User: The target is the head decoration protein, or possibly one domain of it.

Target sequence: MTVLTMSPTRGDLLKYELNASYCREAVTLKAGTNYALGSVLGRITASGKYRLSPDAEVVGDEGAEVATAVLIEAVDATAGDRTGLVVARGPAIVSKAALVFDASVDDAAKTAVKHAELSSAGIVPRDTA

Starting minibinder: SKEEIYKILEKYKDKDPMTKLFAEFLRGVLEEEEDGMELIRENAEIFKKYNEDLIDEILKAMN

This is the structural model for those sequences.
Amino acid sequence: MTVLTMSPTRGDLLKYELNASYCREAVTLKAGTNYALGSVLGRITASGKYRLSPDAEVVGDEGAEVATAVLIEAVDATAGDRTGLVVARGPAIVSKAALVFDASVDDAAKTAVKHAELSSAGIVPRDTA
Amino acid sequence: SKEEIYKILEKYKDKDPMTKLFAEFLRGVLEEEEDGMELIRENAEIFKKYNEDLIDEILKAMN
């Protein structure tokens, strides 16, 4: 018998959305990261690529510091840019517990900012009460 | 009451295609989430962006 440890599924993360065709979008994920399902992403203004949304503006990646999307599949972009499927617009409801943040988002206050930014984009994070 | 809200959602299903989809989304939240009414109330300002009149009617029906 093989015991498998499973990462969160799309259903563990994405609870509800208006319509898959409306809310979801294929985007380019910036090379250099192995993106987990549930990654909180921001859009780089200059290139239109998405990366893990950092706590503060990053030179060269300006714009990404505002969380605007959530990745709904795991994508390993370590070796190069990759296409990933995201929830890019609301209305949608996601699980807070399933969200994955950039390393710079390392305390509750910074996390709360990301939740607020996602909510402003119509992607509402909820507690797992 | 939840029944009143479902009646409101039915009224909006015959409007434009986007309004129909939004009404279906709200119904899903109410049917699938234990605290669906509170979720709508807590996030009303965000949801109003999609149809303010519908959310106003729902909030009124919650009281």
């Amino acid at each position: 018998m093989t015991v498998l440890t499973m990462s969160p599924t799309r259903g563990d993360l994405l609870k509800y959305e208006l319509n898959a065709s409306y809310c979801r979008e294929a985007v380019t994920l910036k090379a250099g990261t192995n993106y987990a399902l549930g990654s909180v992403l921001g859009r780089i203004t200059a290139s239109g690529k998405y990366r893990l949304s950092p706590d503060a503006e990053v030179v060269g990646d300006e714009g990404a510091e505002v969380a605007t999307a959530v990745l709904i599949e795991a994508v390993d972009a370590t070796a190069g840019d990759r296409t990933g499927l995201v929830v890019a617009r609301g209305p949608a409801i996601v699980s807070k517990a399933a969200l994955v943040f950039d390393a710079s988002v390392d305390d509750a206050a910074k996390t709360a900012v990301k939740h607020a930014e996602l909510s402003s984009a119509g992607i509402v994070p909820r507690d797992t009460a | 009451s939840k029944e009143e809200i479902y009646k409101i959602l039915e009224k909006y299903k015959d409007k434009d295609p986007m309004t129909k989809l939004f009404a279906e989304f709200l119904r899903g939240v109410l049917e699938e989430e234990e605290d669906g009414m509170e979720l709508i109330r807590e996030n009303a300002e965000i949801f109003k962006k999609y149809n303010e009149d519908l959310i106003d009617e729902i909030l009124k029906a919650m009281n």

Model: All the structures and outcomes discussed here come from computation, and none from experiment.

User: The first candidate mutates the binder with L21I and E32K. How does it fare?

Model: Predicted affinity is lower. In the starting design, L21 of helix 2 rests against the target's L18, and E32 against the target's Y16. The candidate cannot be placed reliably on the target, so neither mutation can be singled out. The starting design remains the current lead.

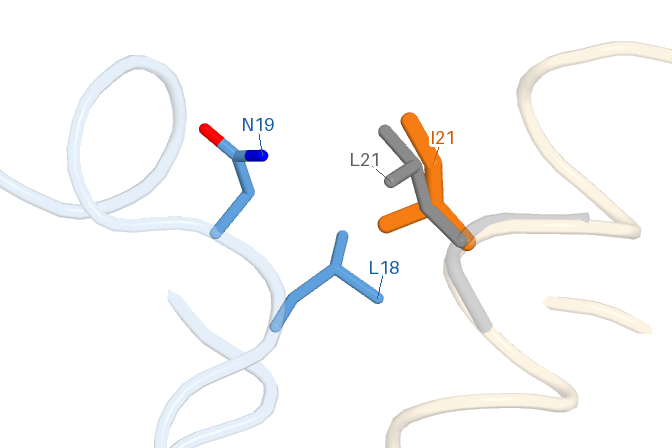
L21I near target L18 and N19, with the old side chain gray, the new one orange and target residues blue. In every panel, a dashed line is a polar contact in that particular model; a bond that most other predictions lack is treated as absent in the text.

User: What about V29I, also in helix 2?

Model: Predicted affinity is essentially unchanged. Valine and isoleucine both touch the target's Y16 and I93, so the extra carbon finds no new partner. The current lead keeps V29.

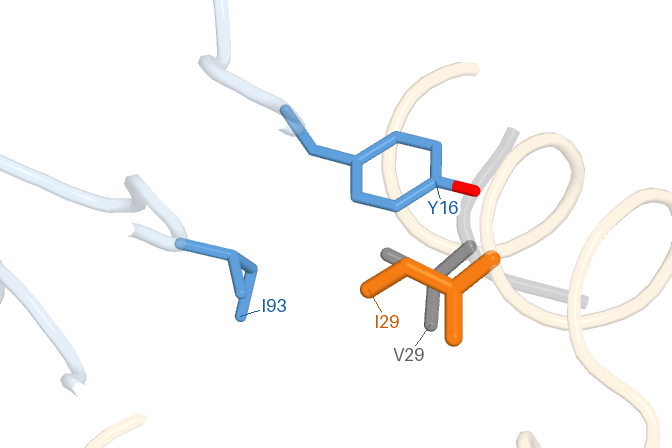
V29I with target Y16 and I93.

User: And I46H, in helix 3?

Model: This is expected to hurt. I46 lies against the target's S119, while the histidine version has no dependable binding geometry. A polar ring may be a poor substitute for an aliphatic side chain here, and I46 stays.

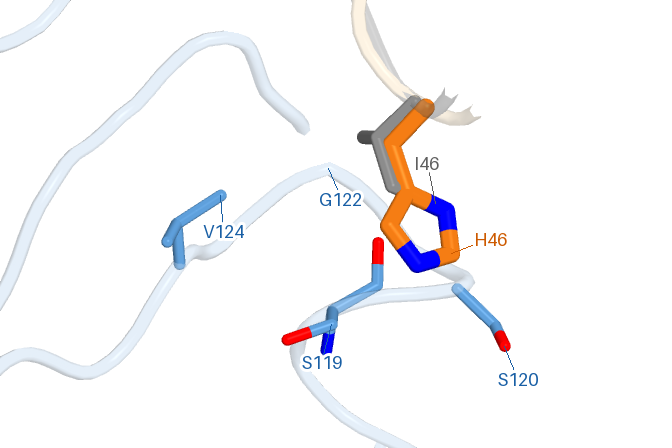
I46H among target S119, S120, G122 and V124.

User: Suppose F25L in helix 2 is combined with N43V in helix 3.

Model: Predicted affinity is higher, and this becomes the current lead. L25 retains the target's E17, L18 and P91 but gives up Y16 and I93. V43 touches the target's I93 as well as V124, which N43 already reached. The binder's I46 gains V124 and its F47 gains I93, though its E32 leaves Y16. Helix 3 seems to fit this hydrophobic patch better, but the pair shares the credit.

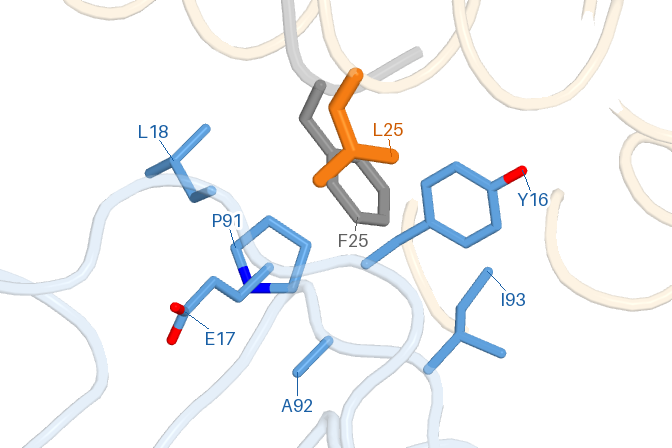
F25L beside target Y16, E17, L18, P91 and I93.

User: What if V29I is now paired with E33Q, in the loop after helix 2?

Model: Together they are expected to help, and both enter the current lead. The contacts don't explain it: before and after, position 29 touches the target's Y16, and position 33 both touches and hydrogen-bonds to it. V29I was neutral earlier, which hints that removing the charge at 33 matters, but that was in a different background.

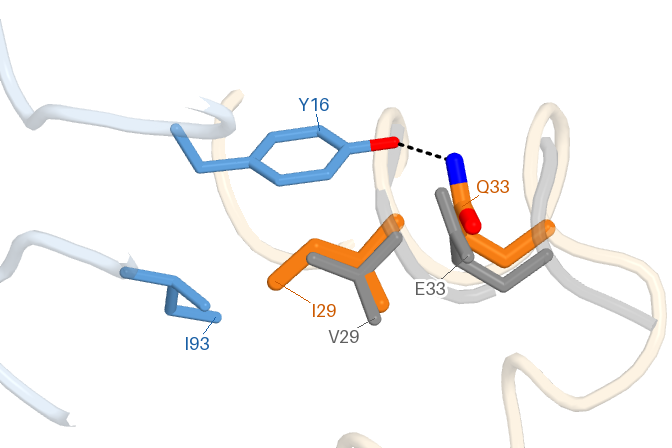
E33Q and V29I with target Y16 and I93.

User: What does G28K do in helix 2?

Model: It raises predicted affinity. Glycine only grazes the target's Y16, whereas lysine lies against it. A long side chain can cover an aromatic ring while leaving its charge in water, and lysine also suits a helix better than glycine does. K28 is carried forward.

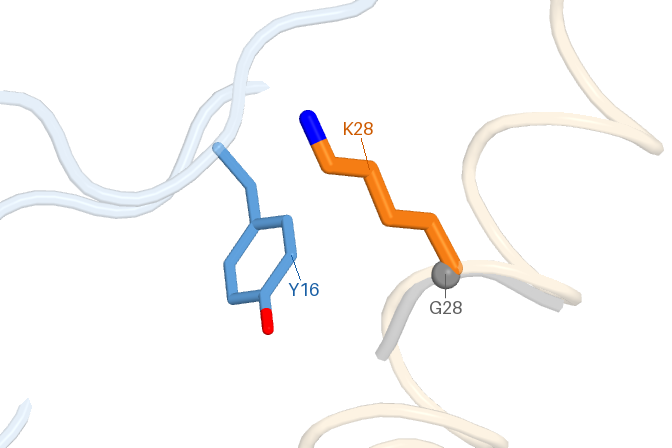
G28K next to target Y16.

User: How about restoring phenylalanine with L25F?

Model: Predicted affinity hardly moves. In the current lead, L25 touches the target's Y16, E17 and P91, and phenylalanine adds L18 and A92 without evident benefit. This suggests that N43V drove the earlier paired gain. L25 stays.

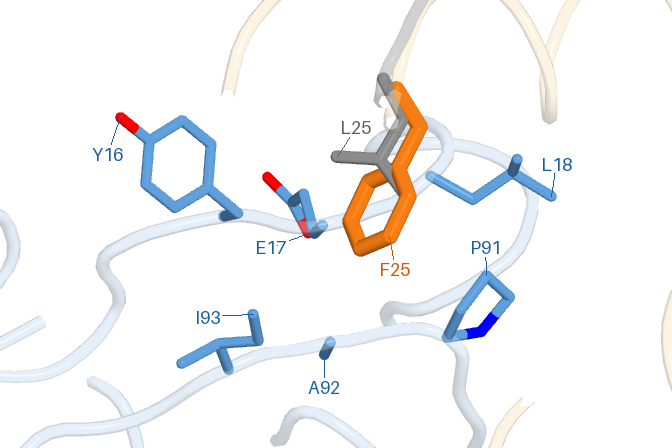
L25F with target Y16, E17, L18, P91 and A92.

User: Next is a candidate with M18F and L25W, both in helix 2.

Model: Predicted affinity is much lower, so neither is kept. The binder's F18 touches the target's L18 and Y22, as methionine did. W25 adds the target's L18 and I93 and a hydrogen bond to the E17 backbone, while the binder's F22 loses L18. Tryptophan may be too bulky despite its wider reach, though this pair cannot settle which mutation is responsible.

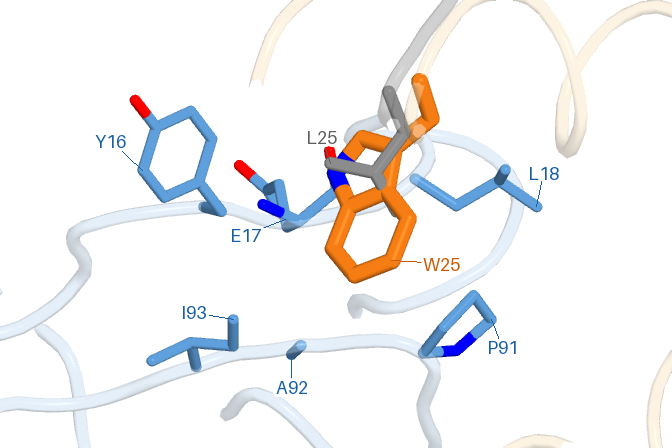
L25W beside target Y16, E17, L18, P91 and I93.

User: And L25F together with K28V?

Model: That pair is expected to hurt badly, and the current lead stands. No trustworthy complex emerges to compare with the old contacts around the target's Y16. Since L25F alone was neutral, suspicion falls on K28V or the combination. Valine is short, branches near the backbone and is less comfortable in a helix than lysine.

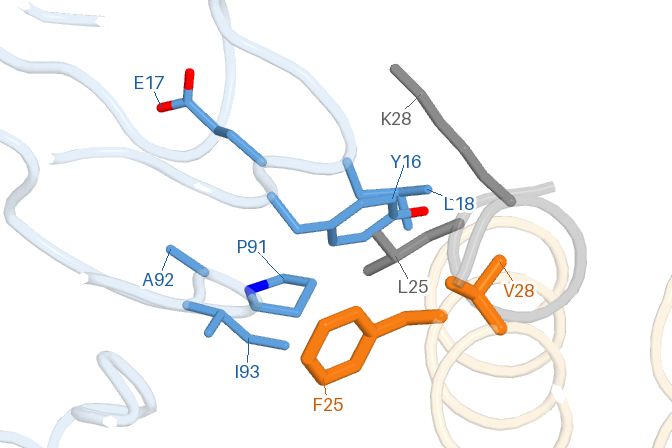
L25F and K28V near target Y16, E17, L18 and P91.

User: What happens with M18F alone?

Model: Predicted affinity is higher, and F18 joins the current lead. Its partners remain the target's L18 and Y22, and the binder's F22 again loses L18. A rigid aromatic ring may cover this leucine and tyrosine better than flexible methionine. The result also points to W25 as the trouble in the earlier pair.

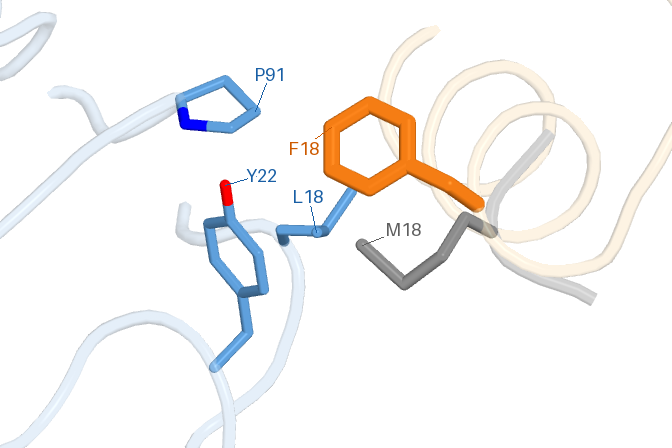
M18F with target L18, Y22 and P91.

User: Back in helix 3, what about L39I?

Model: It is expected to help and is carried forward. L39 touches the target's I93 and R126, but I39 touches only R126. The binder's E42 comes to lie against R126, while its F47 loses I93. The different branching may let helix 3 settle better beside the arginine, although the contacts give no clear explanation.

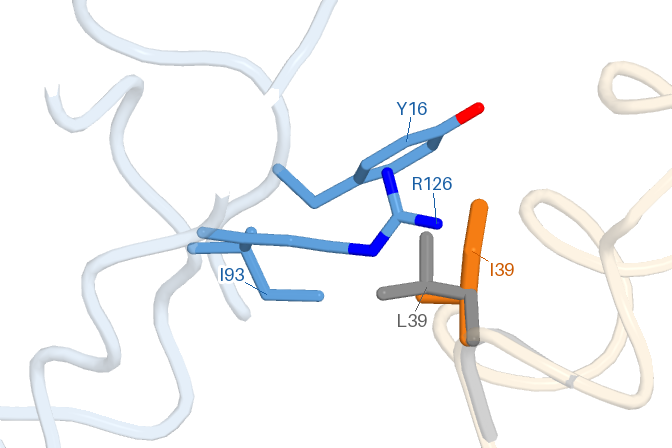
L39I among target Y16, I93 and R126.

User: How does L25E compare?

Model: Predicted affinity falls sharply, and the binder's position on the target becomes uncertain. L25 sits against the target's Y16, E17 and P91, so a glutamate would probably bury a charge, close to another acidic residue. Leucine is retained.

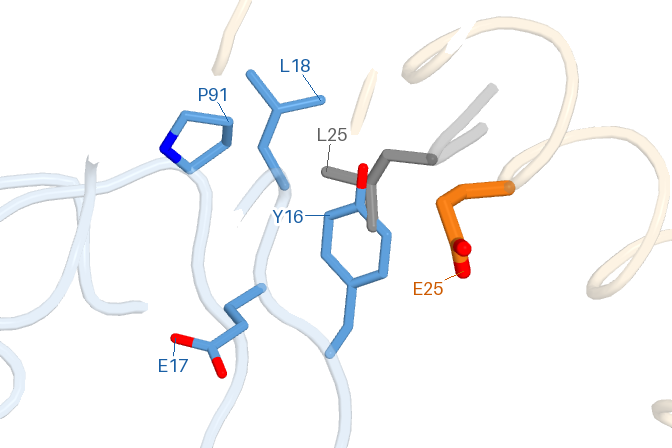
L25E near target Y16, E17, L18 and P91.

User: What if V43N puts the original asparagine back?

Model: Predicted affinity is far lower. N43 keeps the target's V124 but loses I93. The binder's I46 also leaves V124, and its E42 loses contact with R126, including a salt bridge. This isolates the value of V43, which stays: a nonpolar side chain here appears to seat the surrounding helix.

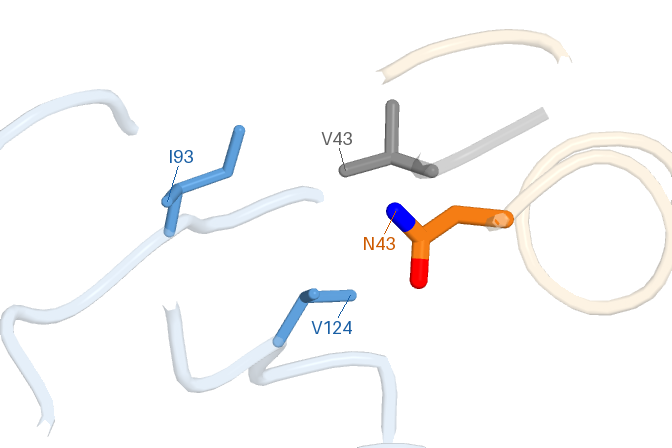
V43N with target I93 and V124.

User: And a tyrosine at the binder's position 25, L25Y?

Model: That is expected to hurt greatly. Y25 keeps leucine's partners and adds the target's L18, while the binder's F47 loses the target's A92. Phenylalanine was tolerated, so the likely problem is the hydroxyl, which adds length and polarity without forming a hydrogen bond to the target. L25 remains.

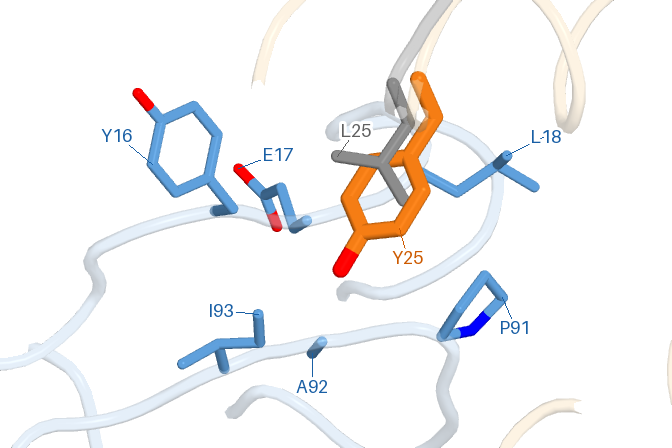
L25Y beside target Y16, E17, L18, P91 and A92.

User: What does Q33F do in the binder's loop?

Model: It lowers predicted affinity substantially. F33 still touches the target's Y16 but cannot make glutamine's hydrogen bond, and the binder's E32 loses its own hydrogen bond to Y16. This side of the tyrosine appears to need polar partners, and the current lead keeps Q33.

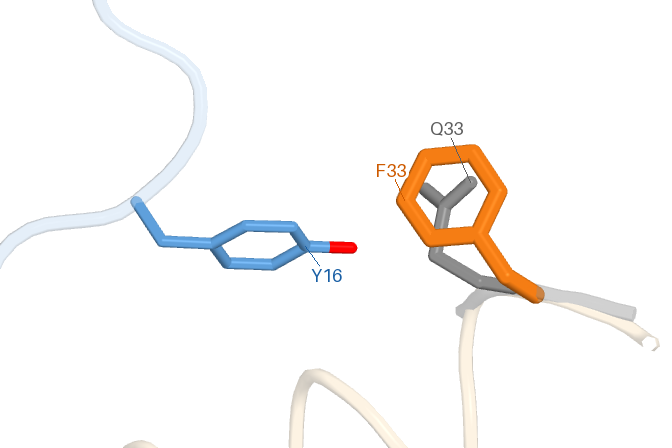
Q33F next to target Y16.

User: How about K28R?

Model: Predicted affinity is about the same. Arginine trades lysine's contact with the target's Y16 for a hydrogen bond to the backbone of the target's E17. Either long, basic side chain seems to serve, and K28 stays.

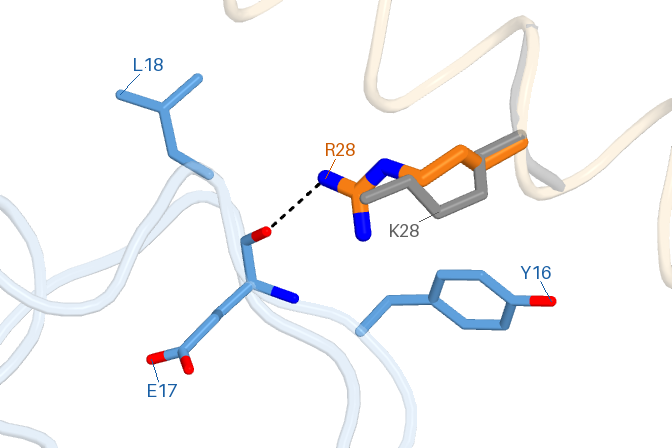
K28R with target Y16, E17 and L18.

User: And E42S, in helix 3?

Model: It makes no appreciable difference to predicted affinity. E42 lies against the target's R126 and forms a salt bridge with it, whereas serine offers a hydrogen bond. The binder's D35 also loses its salt bridge to R126, so these charge pairs seem dispensable, perhaps because water competes for them. The current lead retains E42.

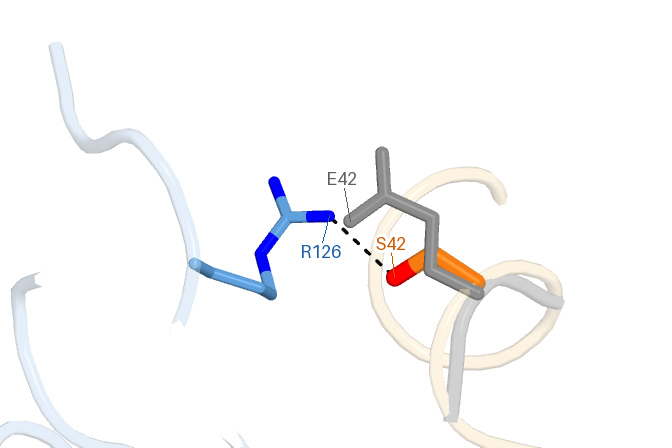
E42S next to target R126.

User: What about F47M, further along that helix?

Model: This mutation is expected to hurt, so F47 stays. Phenylalanine spans the target's P91, A92 and V124, but methionine reaches only P91. The binder's V43 also loses the target's I93, and its Y50 loses a hydrogen bond to the target's G90 backbone. The broad ring probably fills this surface and steadies its neighbors.

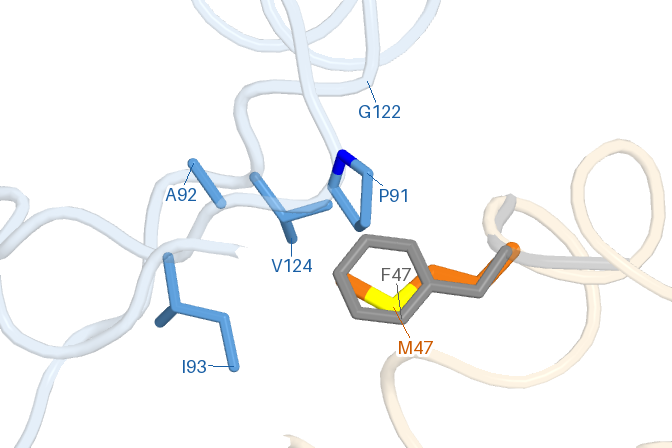
F47M among target P91, A92, I93 and V124.

User: Which design comes out best overall?

Model: The current lead, carrying M18F, F25L, G28K, V29I, E33Q, L39I and N43V. Its predicted affinity is much higher than the starting design's, and its interface is modelled with confidence.

Final sequence: SKEEIYKILEKYKDKDPFTKLFAELLRKILEEQEDGMEIIREVAEIFKKYNEDLIDEILKAMN

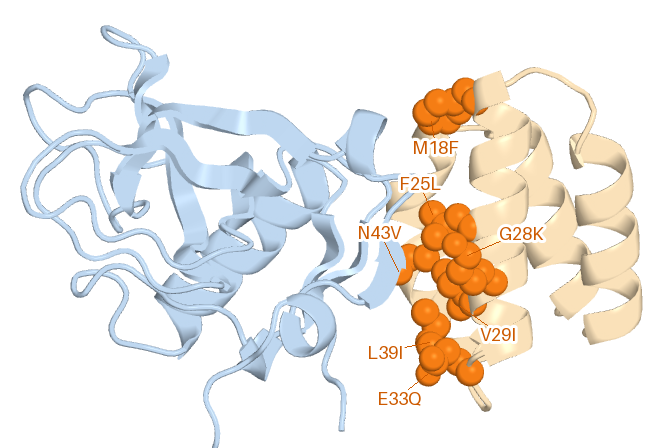
The whole final complex, with the target pale blue, the binder pale orange and side chains that differ from the start as orange spheres.

User: So what does this target want from a binder?

Model: The predictions favor nonpolar side chains from two helices over the target's L18, P91, I93 and V124, with polar partners at the edges.

In the binder's helix 3, they favor valine at 43 against the target's I93 and V124, phenylalanine at 47 across P91 to V124, and isoleucine at 39 and 46. Avoid asparagine at 43, histidine at 46 and methionine at 47. Beside the target's R126, either glutamate or serine serves at 42.

In the binder's helix 2, they favor phenylalanine at 18 against the target's L18 and Y22, and leucine or phenylalanine at 25. Avoid glutamate and tyrosine at 25, and probably tryptophan, even though the larger rings touch more of the target.

Around the target's Y16 and E17, the predictions favor lysine or arginine at binder position 28 over glycine and probably valine. At 33, they favor a side chain such as glutamine that can hydrogen-bond to Y16, rather than a purely hydrophobic ring.